Mutating a minibinder against shikimate kinase

The target is shikimate kinase: MAHPAVILVGPPGAGKSSVGEVLAARLGVGFRDTDADIVASVGKPIADIFVDEGEPHFRALEAAAVRAAVAEHAGVLALGGGAVMRAETEELLSGLPVVFLDVELHDAVKRVGLDAPRPLLVGNPRARWRELMEQRRPVYTRVARAVVSTAGLTPDQVADAVLDALELSKS

The starting design is an 84-residue minibinder: MKSWDEMTVEELAEYLLELYRKGKITPREFFNHIKEKINPEKVEVLENNDRKKKYLLTTKDGERYILEYQVEDSDPFISLAKLN

Predicted starting complex, target first:
């Protein structure tokens, strides 16, 4: 049974898609993103699924998409930021070439456009991002074979670090 | 514990955000309760795309709020701002 050559995890703004596409090109393999799989399967954007059906329903779809992608895809696979928080998914990833792309708050917020409008009453995106990262960092670290910092690096440089960390041939 | 009628917009929004994060309400329910509390005369769609829903709510008295719902990498971010 084939499995992905590289699985990327990390919080919103970590650059999983950018780095994943570079990695896929360098390895001569495909790039697959479970969020895109969910959109294709359901036929509507992630935001609409959350609004119409709620987060628990979305997380069930997400778990199924991850299971299918891990079983089917031999290339580079990117997971949604919260995917690893389900115990079933964490167990599925055991022993696989998972890399946690670790990103600093400032870089993450700029990449995804999560700057808060002013004056804000509730729901500070920077505070929420920190809260998510604090909750998830132990899980990201636990599932990962390697942790690669993105601070100060381009997607190409991050991809180099990923290949080095997994000891993958560049020849 | 305050009733919802006794809460300010900010207090209710904080309470509803907590309920949402616990899975007790959906984003649509959050928006509907906030809209009811603000009681806007006008709701304008500023942005509605695959990742973001952004609304400007204007009351009869000219108060303006921005309600924003954004999903990044399968993680939702909900915020409410008061412009004036």
């Amino acid at each position: 049974m084939a499995h992905p050559a590289v699985i990327l995890v990390g919080p919103p703004g970590a650059g999983k898609s950018s780095v994943g596409e570079v990695l896929a090109a360098r390895l001569g393999v495909g790039f697959r993103d479970t969020d895109a799989d969910i959109v294709a399967s359901v036929g509507k954007p992630i935001a609409d699924i959350f609004v119409d059906e709620g987060e628990p329903h979305f997380r069930a779809l997400e778990a199924a998409a991850v299971r299918a992608a891990v079983a089917e895809h031999a290339g580079v696979l990117a997971l949604g930021g919260g995917a690893v928080m389900r115990a079933e998914t964490e167990e599925l990833l055991s022993g696989l070439p998972v890399v946690f792309l670790d990103v600093e708050l400032h870089d993450a917020v700029k990449r995804v456009g999560l700057d808060a409008p002013r004056p804000l009453l509730v729901g500070n995106p920077r505070a929420r991002w920190r809260e998510l990262m604090e909750q998830r960092r132990p899980v990201y670290t636990r599932v990962a074979r390697a942790v690669v910092s993105t601070a100060g690096l381009t997607p190409d440089q991050v991809a180099d670090a990923v290949l080095d960390a997994l000891e993958l041939s560049k020849s | 514990m305050k009733s919802w009628d006794e809460m300010t917009v900010e207090e209710l929004a904080e309470y509803l955000l907590e309920l949402y994060r616990k899975g007790k309400i959906t984003p649509r329910e959050f928006f509907n309760h906030i809209k009811e509390k603000i009681n806007p005369e006008k709701v304008e769609v500023l942005e509605n795309n695959d990742r973001k829903k952004k609304y400007l709510l204007t009351t009869k008295d000219g108060e303006r709020y921005i309600l924003e719902y954004q999903v990044e990498d399968s993680d939702p971010f909900i915020s409410l701002a008061k412009l004036n």

Every structure and binding effect described here is a computer prediction, not a measurement.

The first mutant carries P27N and L83W. The binder's P27, in helix 2, rests against target F50 and V51, while its loop residue L83 grazes target R118 and P119. Predicted affinity is about unchanged, so the starting design stays. N27 keeps the proline's partners and W83 settles against R118, suggesting that position 27 does not require proline.

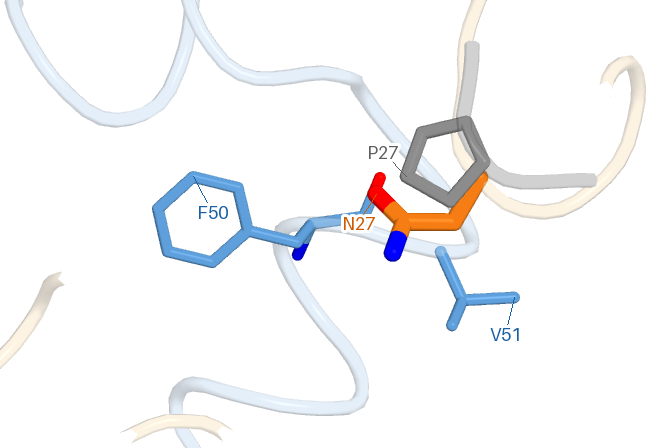
P27N beside target F50 and V51, with the old side chain in gray, the new one in orange and target residues in blue. Here and below, any dashes link polar atoms that lie close in one sampled model; a bond that most other predictions lack is treated as absent in the text.

Next come Q70R and S79M. Binder Q70, on strand 3, hydrogen-bonds to the backbone of target V112, and S79, on strand 4, touches target G123. The pair is predicted to be harmless but brings no gain and is dropped. R70 adds contacts with target G113 and L114, and M79 reaches target A116, L120 and P125. Binder F77, however, loses target W129 and L132, which may cancel the benefit.

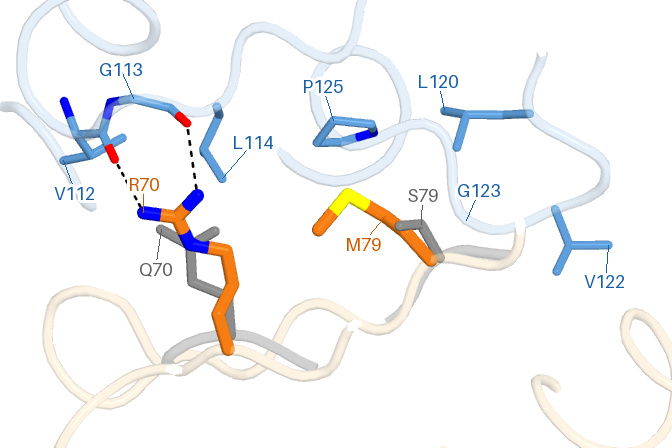
S79M and Q70R with target V112, G113, L114, L120, G123 and P125.

E10Y and D73W change a helix 1 glutamate that touches target L121 and a loop aspartate that forms a salt bridge with target K16. Predicted affinity falls, and neither is kept. Y10 adds target V122, and W73 spreads across a broad patch including target S17, D33 and L79. The extra surface may not repay the lost charge pair.

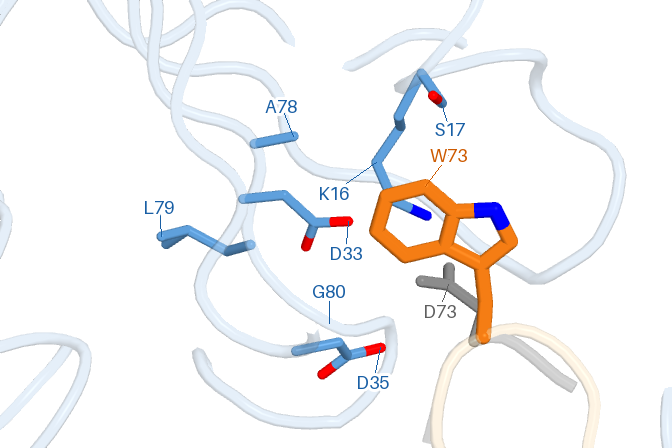
D73W among target K16, S17, D33, D35, A78, L79 and G80.

Another mutant combines E72L and L80W. Binder E72 lies against target V112, while L80, on strand 4, leans on target L121 and makes backbone hydrogen bonds with target L121 and V122. It underperforms badly in silico and is discarded. L72 adds target L114, but W80 holds only V122, and binder E10 and Y65 also lose L121. The bulky indole probably disrupts the fit of this target loop.

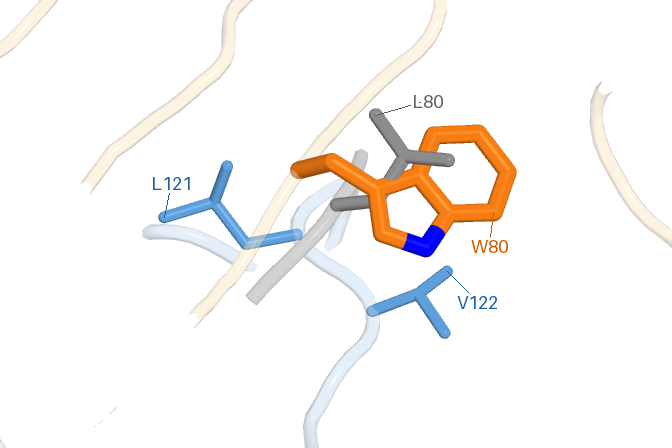
L80W next to target L121 and V122.

R51G and V71A both shorten side chains. The binder's loop residue R51 only brushes target A47 and V112, whereas V71, on strand 3, sits against target A47 and F50. Predicted affinity decreases sharply, so both are rejected. A71 no longer reaches F50. Lost hydrophobic contact could be responsible, as could a loop loosened by glycine.

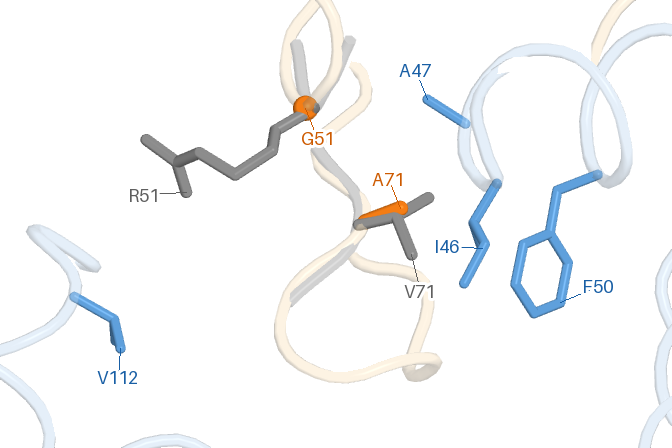
V71A and R51G with target I46, A47, F50 and V112.

L17R alters a helix 1 leucine that skims target G123, and E72I replaces the glutamate lying on target V112. Predicted affinity holds steady, and the starting design remains. R17 meets G123 and I72 adds target P12, while contacts elsewhere come and go. Since position 72 accepts a hydrophobic residue here, L80W looks the likelier cause of the drop seen with E72L.

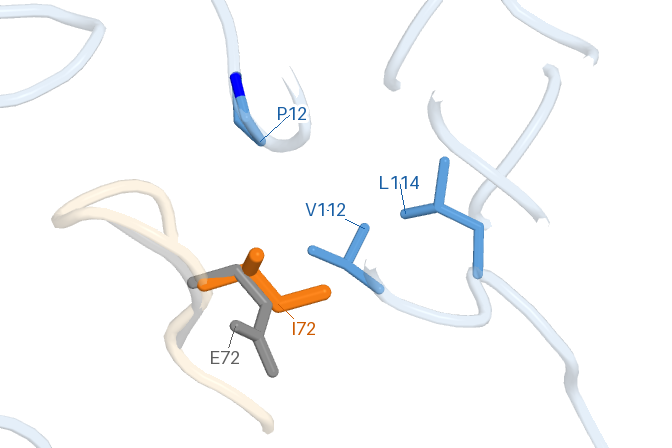
E72I with target P12, V112 and L114.

E10Q and K82Y change two binder residues that touch target L121, with K82 also bonding backbone to backbone with target P119. The pair is expected neither to help nor to hurt, and is left behind. Q10 gains a hydrogen bond to the L121 backbone, and Y82 preserves the lysine's contacts. Neither original charge seems essential.

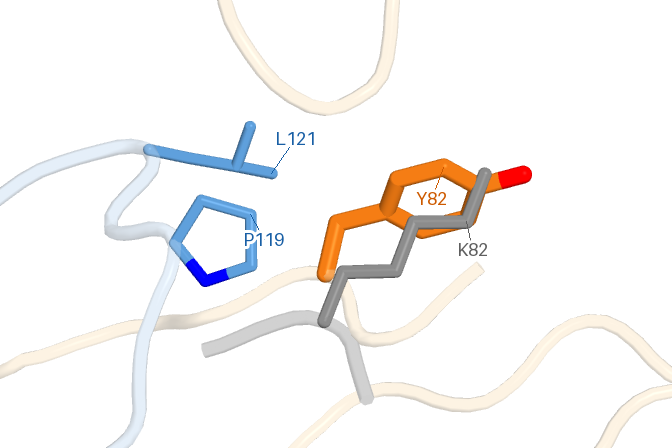
K82Y beside target P119 and L121.

P27F revisits the proline on target F50 and V51, alongside S74G. The loop serine hydrogen-bonds to target D35, touches target F58 and bonds through its backbone to target R59. Predicted affinity rises, and this mutant becomes the best design so far. F27 rests on V51 and forms a backbone hydrogen bond with F50, while the G74 backbone engages both D35 and R59. Glycine's flexibility may let the loop fit better, though either mutation could supply the gain.

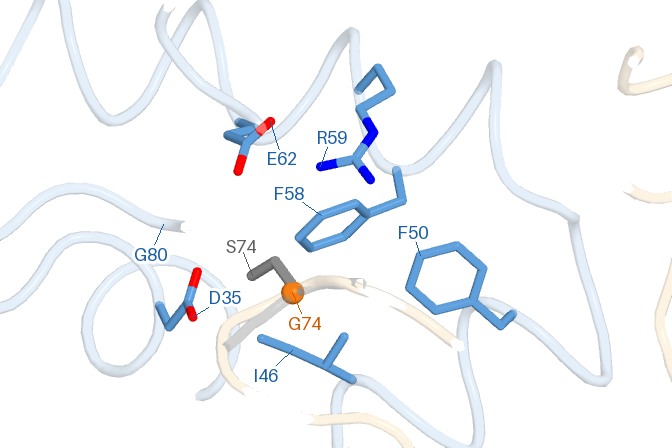
S74G with nearby target residues, including D35, F58 and R59.

On that background come F27Y and D73L, changing the new phenylalanine on target V51 and the aspartate paired with target K16. Predicted affinity falls steeply, and both are dropped. Y27 loses the backbone bond to target F50, and L73 retains only a backbone bond to target G81. Both uncharged replacements of D73 appear in poorer mutants, which points to the salt bridge, although neither is tested alone.

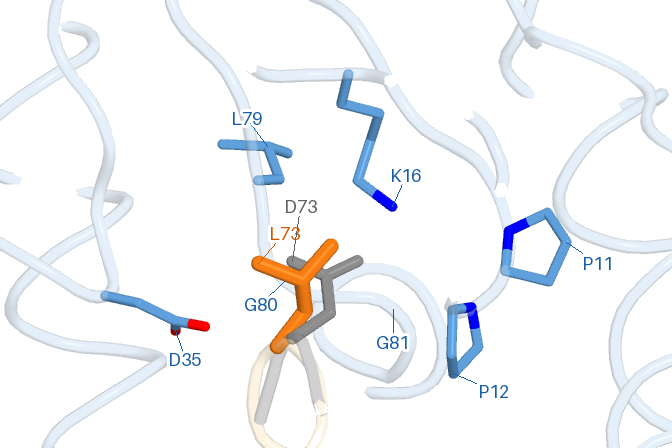
D73L among target P11, P12, K16, D35, L79, G80 and G81.

F77V and I78Q are neighbors on strand 4. Binder F77 nestles among target P12, L114, R128, W129 and L132, while I78 hardly reaches target V122 and G123. The change is predicted to be harmful and is not retained. V77 touches only target P125, and Q78 remains peripheral. Valine is probably too small for this largely hydrophobic pocket.

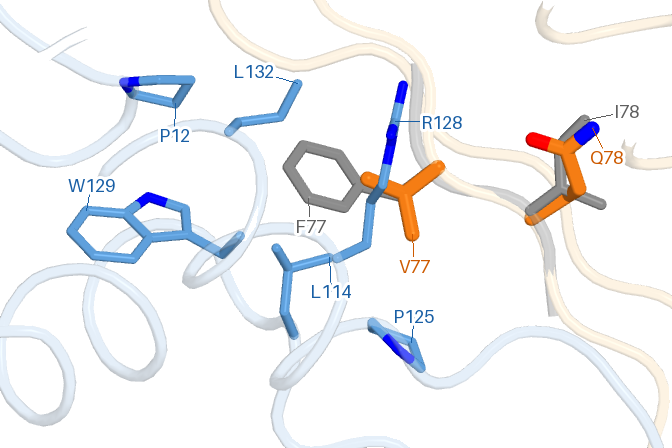
F77V and I78Q with target P12, L114, P125, R128, W129 and L132.

Y69R and V71I both lie on strand 3. Binder Y69 contacts target A47 and V51 and hydrogen-bonds to the A47 backbone, and V71 touches target A47 and F50. This mutant underperforms the best design so far in silico and is set aside. I71 adds target I46, while R69 keeps the hydrogen bond but gives up the packing. Arginine may be a poor substitute for a ring on this nonpolar surface, or isoleucine may crowd it.

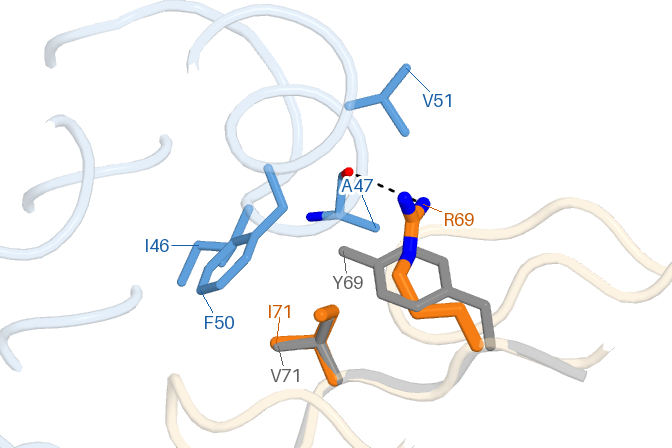
V71I and Y69R against target I46, A47, F50 and V51.

R21P and R28K replace two helical arginines. Binder R21 lies against the like-charged target R128. Binder R28 touches target V51, bonds to its backbone and forms a salt bridge with target D52. The pair is expected to hurt, so the arginines stay. Both new residues make only glancing contact, and K28 loses the salt bridge despite its charge. That loss may explain the result, and proline may also distort helix 1.

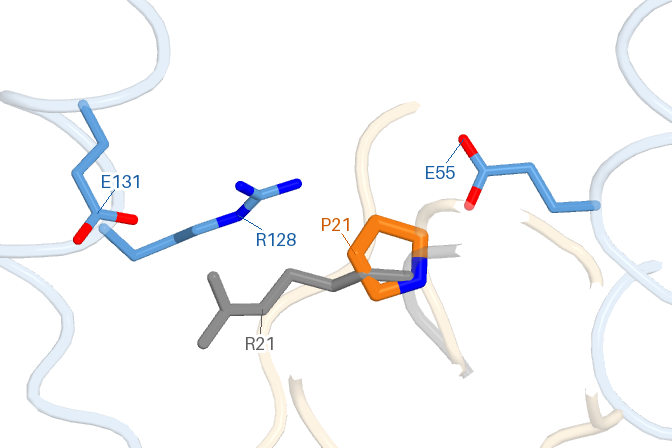
R21P near target E55, R128 and E131.

A13L enlarges a helix 1 residue facing target V122, and P76A removes a strand 4 proline touching target F50. Predicted affinity scarcely moves, and neither is adopted. Each new side chain keeps the same partner, suggesting some freedom in the size of these nonpolar residues.

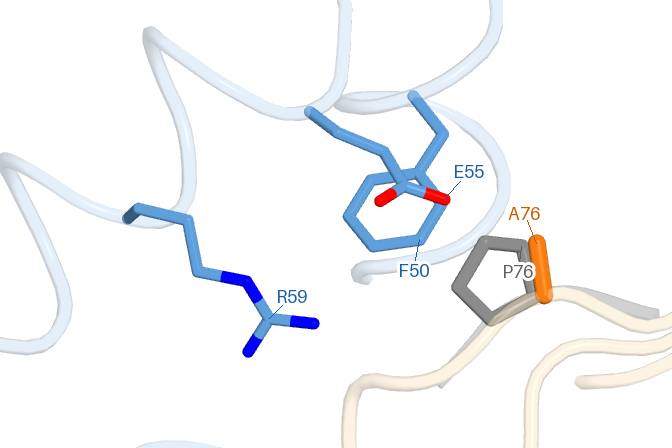
P76A with target F50, E55 and R59.

I66R and D75Y follow. Binder I66, on strand 3, just grazes target R118, while D75, on strand 4, forms salt bridges with target R59 and R136 and touches target P12 and L132. Predicted affinity decreases greatly, and the mutant is discarded. R66 stays at the margin. Y75 lies against L132 and R136 but cannot balance the arginines' charge, the likeliest cause. Binder G74 also loses its bond to target D35.

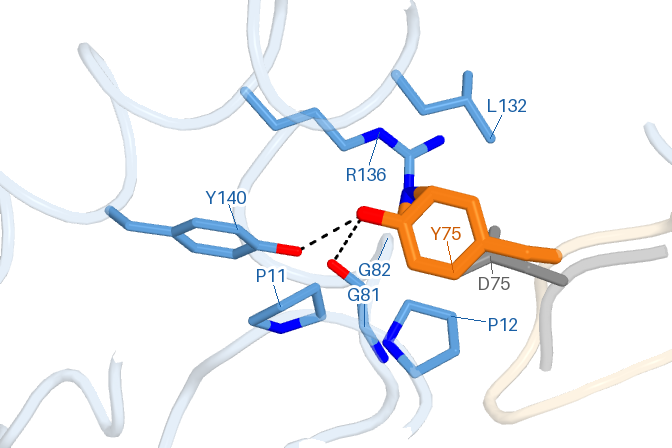
D75Y among target P11, P12, G81, G82, L132, R136 and Y140.

Y20F and F30Y remove a hydroxyl from helix 1 and add one to helix 2. In the best design so far, Y20 only skims target F50, and binder F30 has no lasting target contact. Predicted affinity increases, and both mutations are kept. F20 now sits against F50, while Y30 still lacks a steady target partner. Closer aromatic packing is a plausible reason, but an effect of Y30 on the binder's fold cannot be excluded.

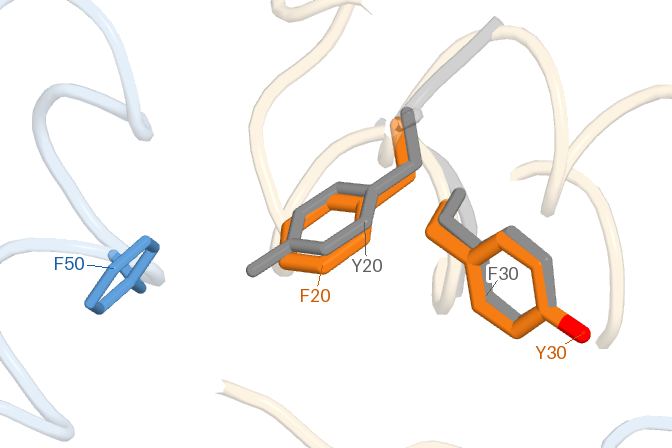
Y20F and F30Y with target F50.

The best design overall carries Y20F, P27F, F30Y and S74G. It far outperforms the starting design in silico, and its interface is predicted with confidence.

Its sequence is: MKSWDEMTVEELAEYLLELFRKGKITFREYFNHIKEKINPEKVEVLENNDRKKKYLLTTKDGERYILEYQVEDGDPFISLAKLN

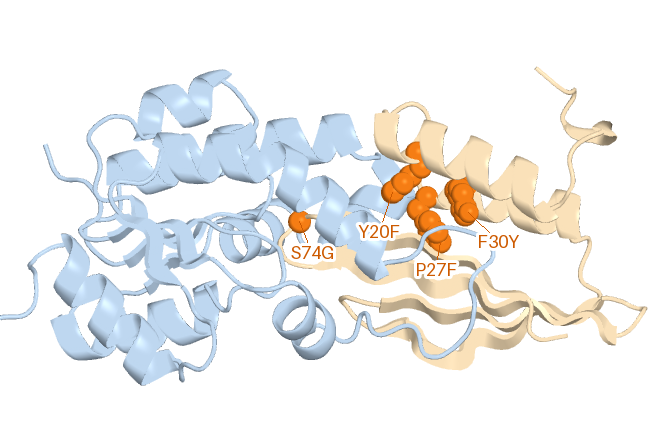
The final complex, with the target in pale blue, the binder in pale orange and side chains that differ from the start as orange spheres.

Because mutations come in pairs, the preferences at single positions are inferences. The predictions favor aspartates at binder positions 73 and 75, the first facing target K16 and the second target R59 and R136, with glycine between them. They also favor a large aromatic residue at binder position 77, in the pocket around target W129 and L132.

Around target A47, F50 and V51, the favored binder surface is aromatic or hydrophobic, made of F20, F27, Y69 and V71, with R28 reaching target D52. Along target L121 and V122, the predictions favor leucine at binder position 80 with its backbone pairing intact. Binder positions 10, 13, 17, 70, 72, 76, 79, 82 and 83 appear more forgiving. The changes to avoid are those that trade a salt bridge for bulk, shrink V71 or F77, crowd position 80 or put proline into helix 1 at position 21.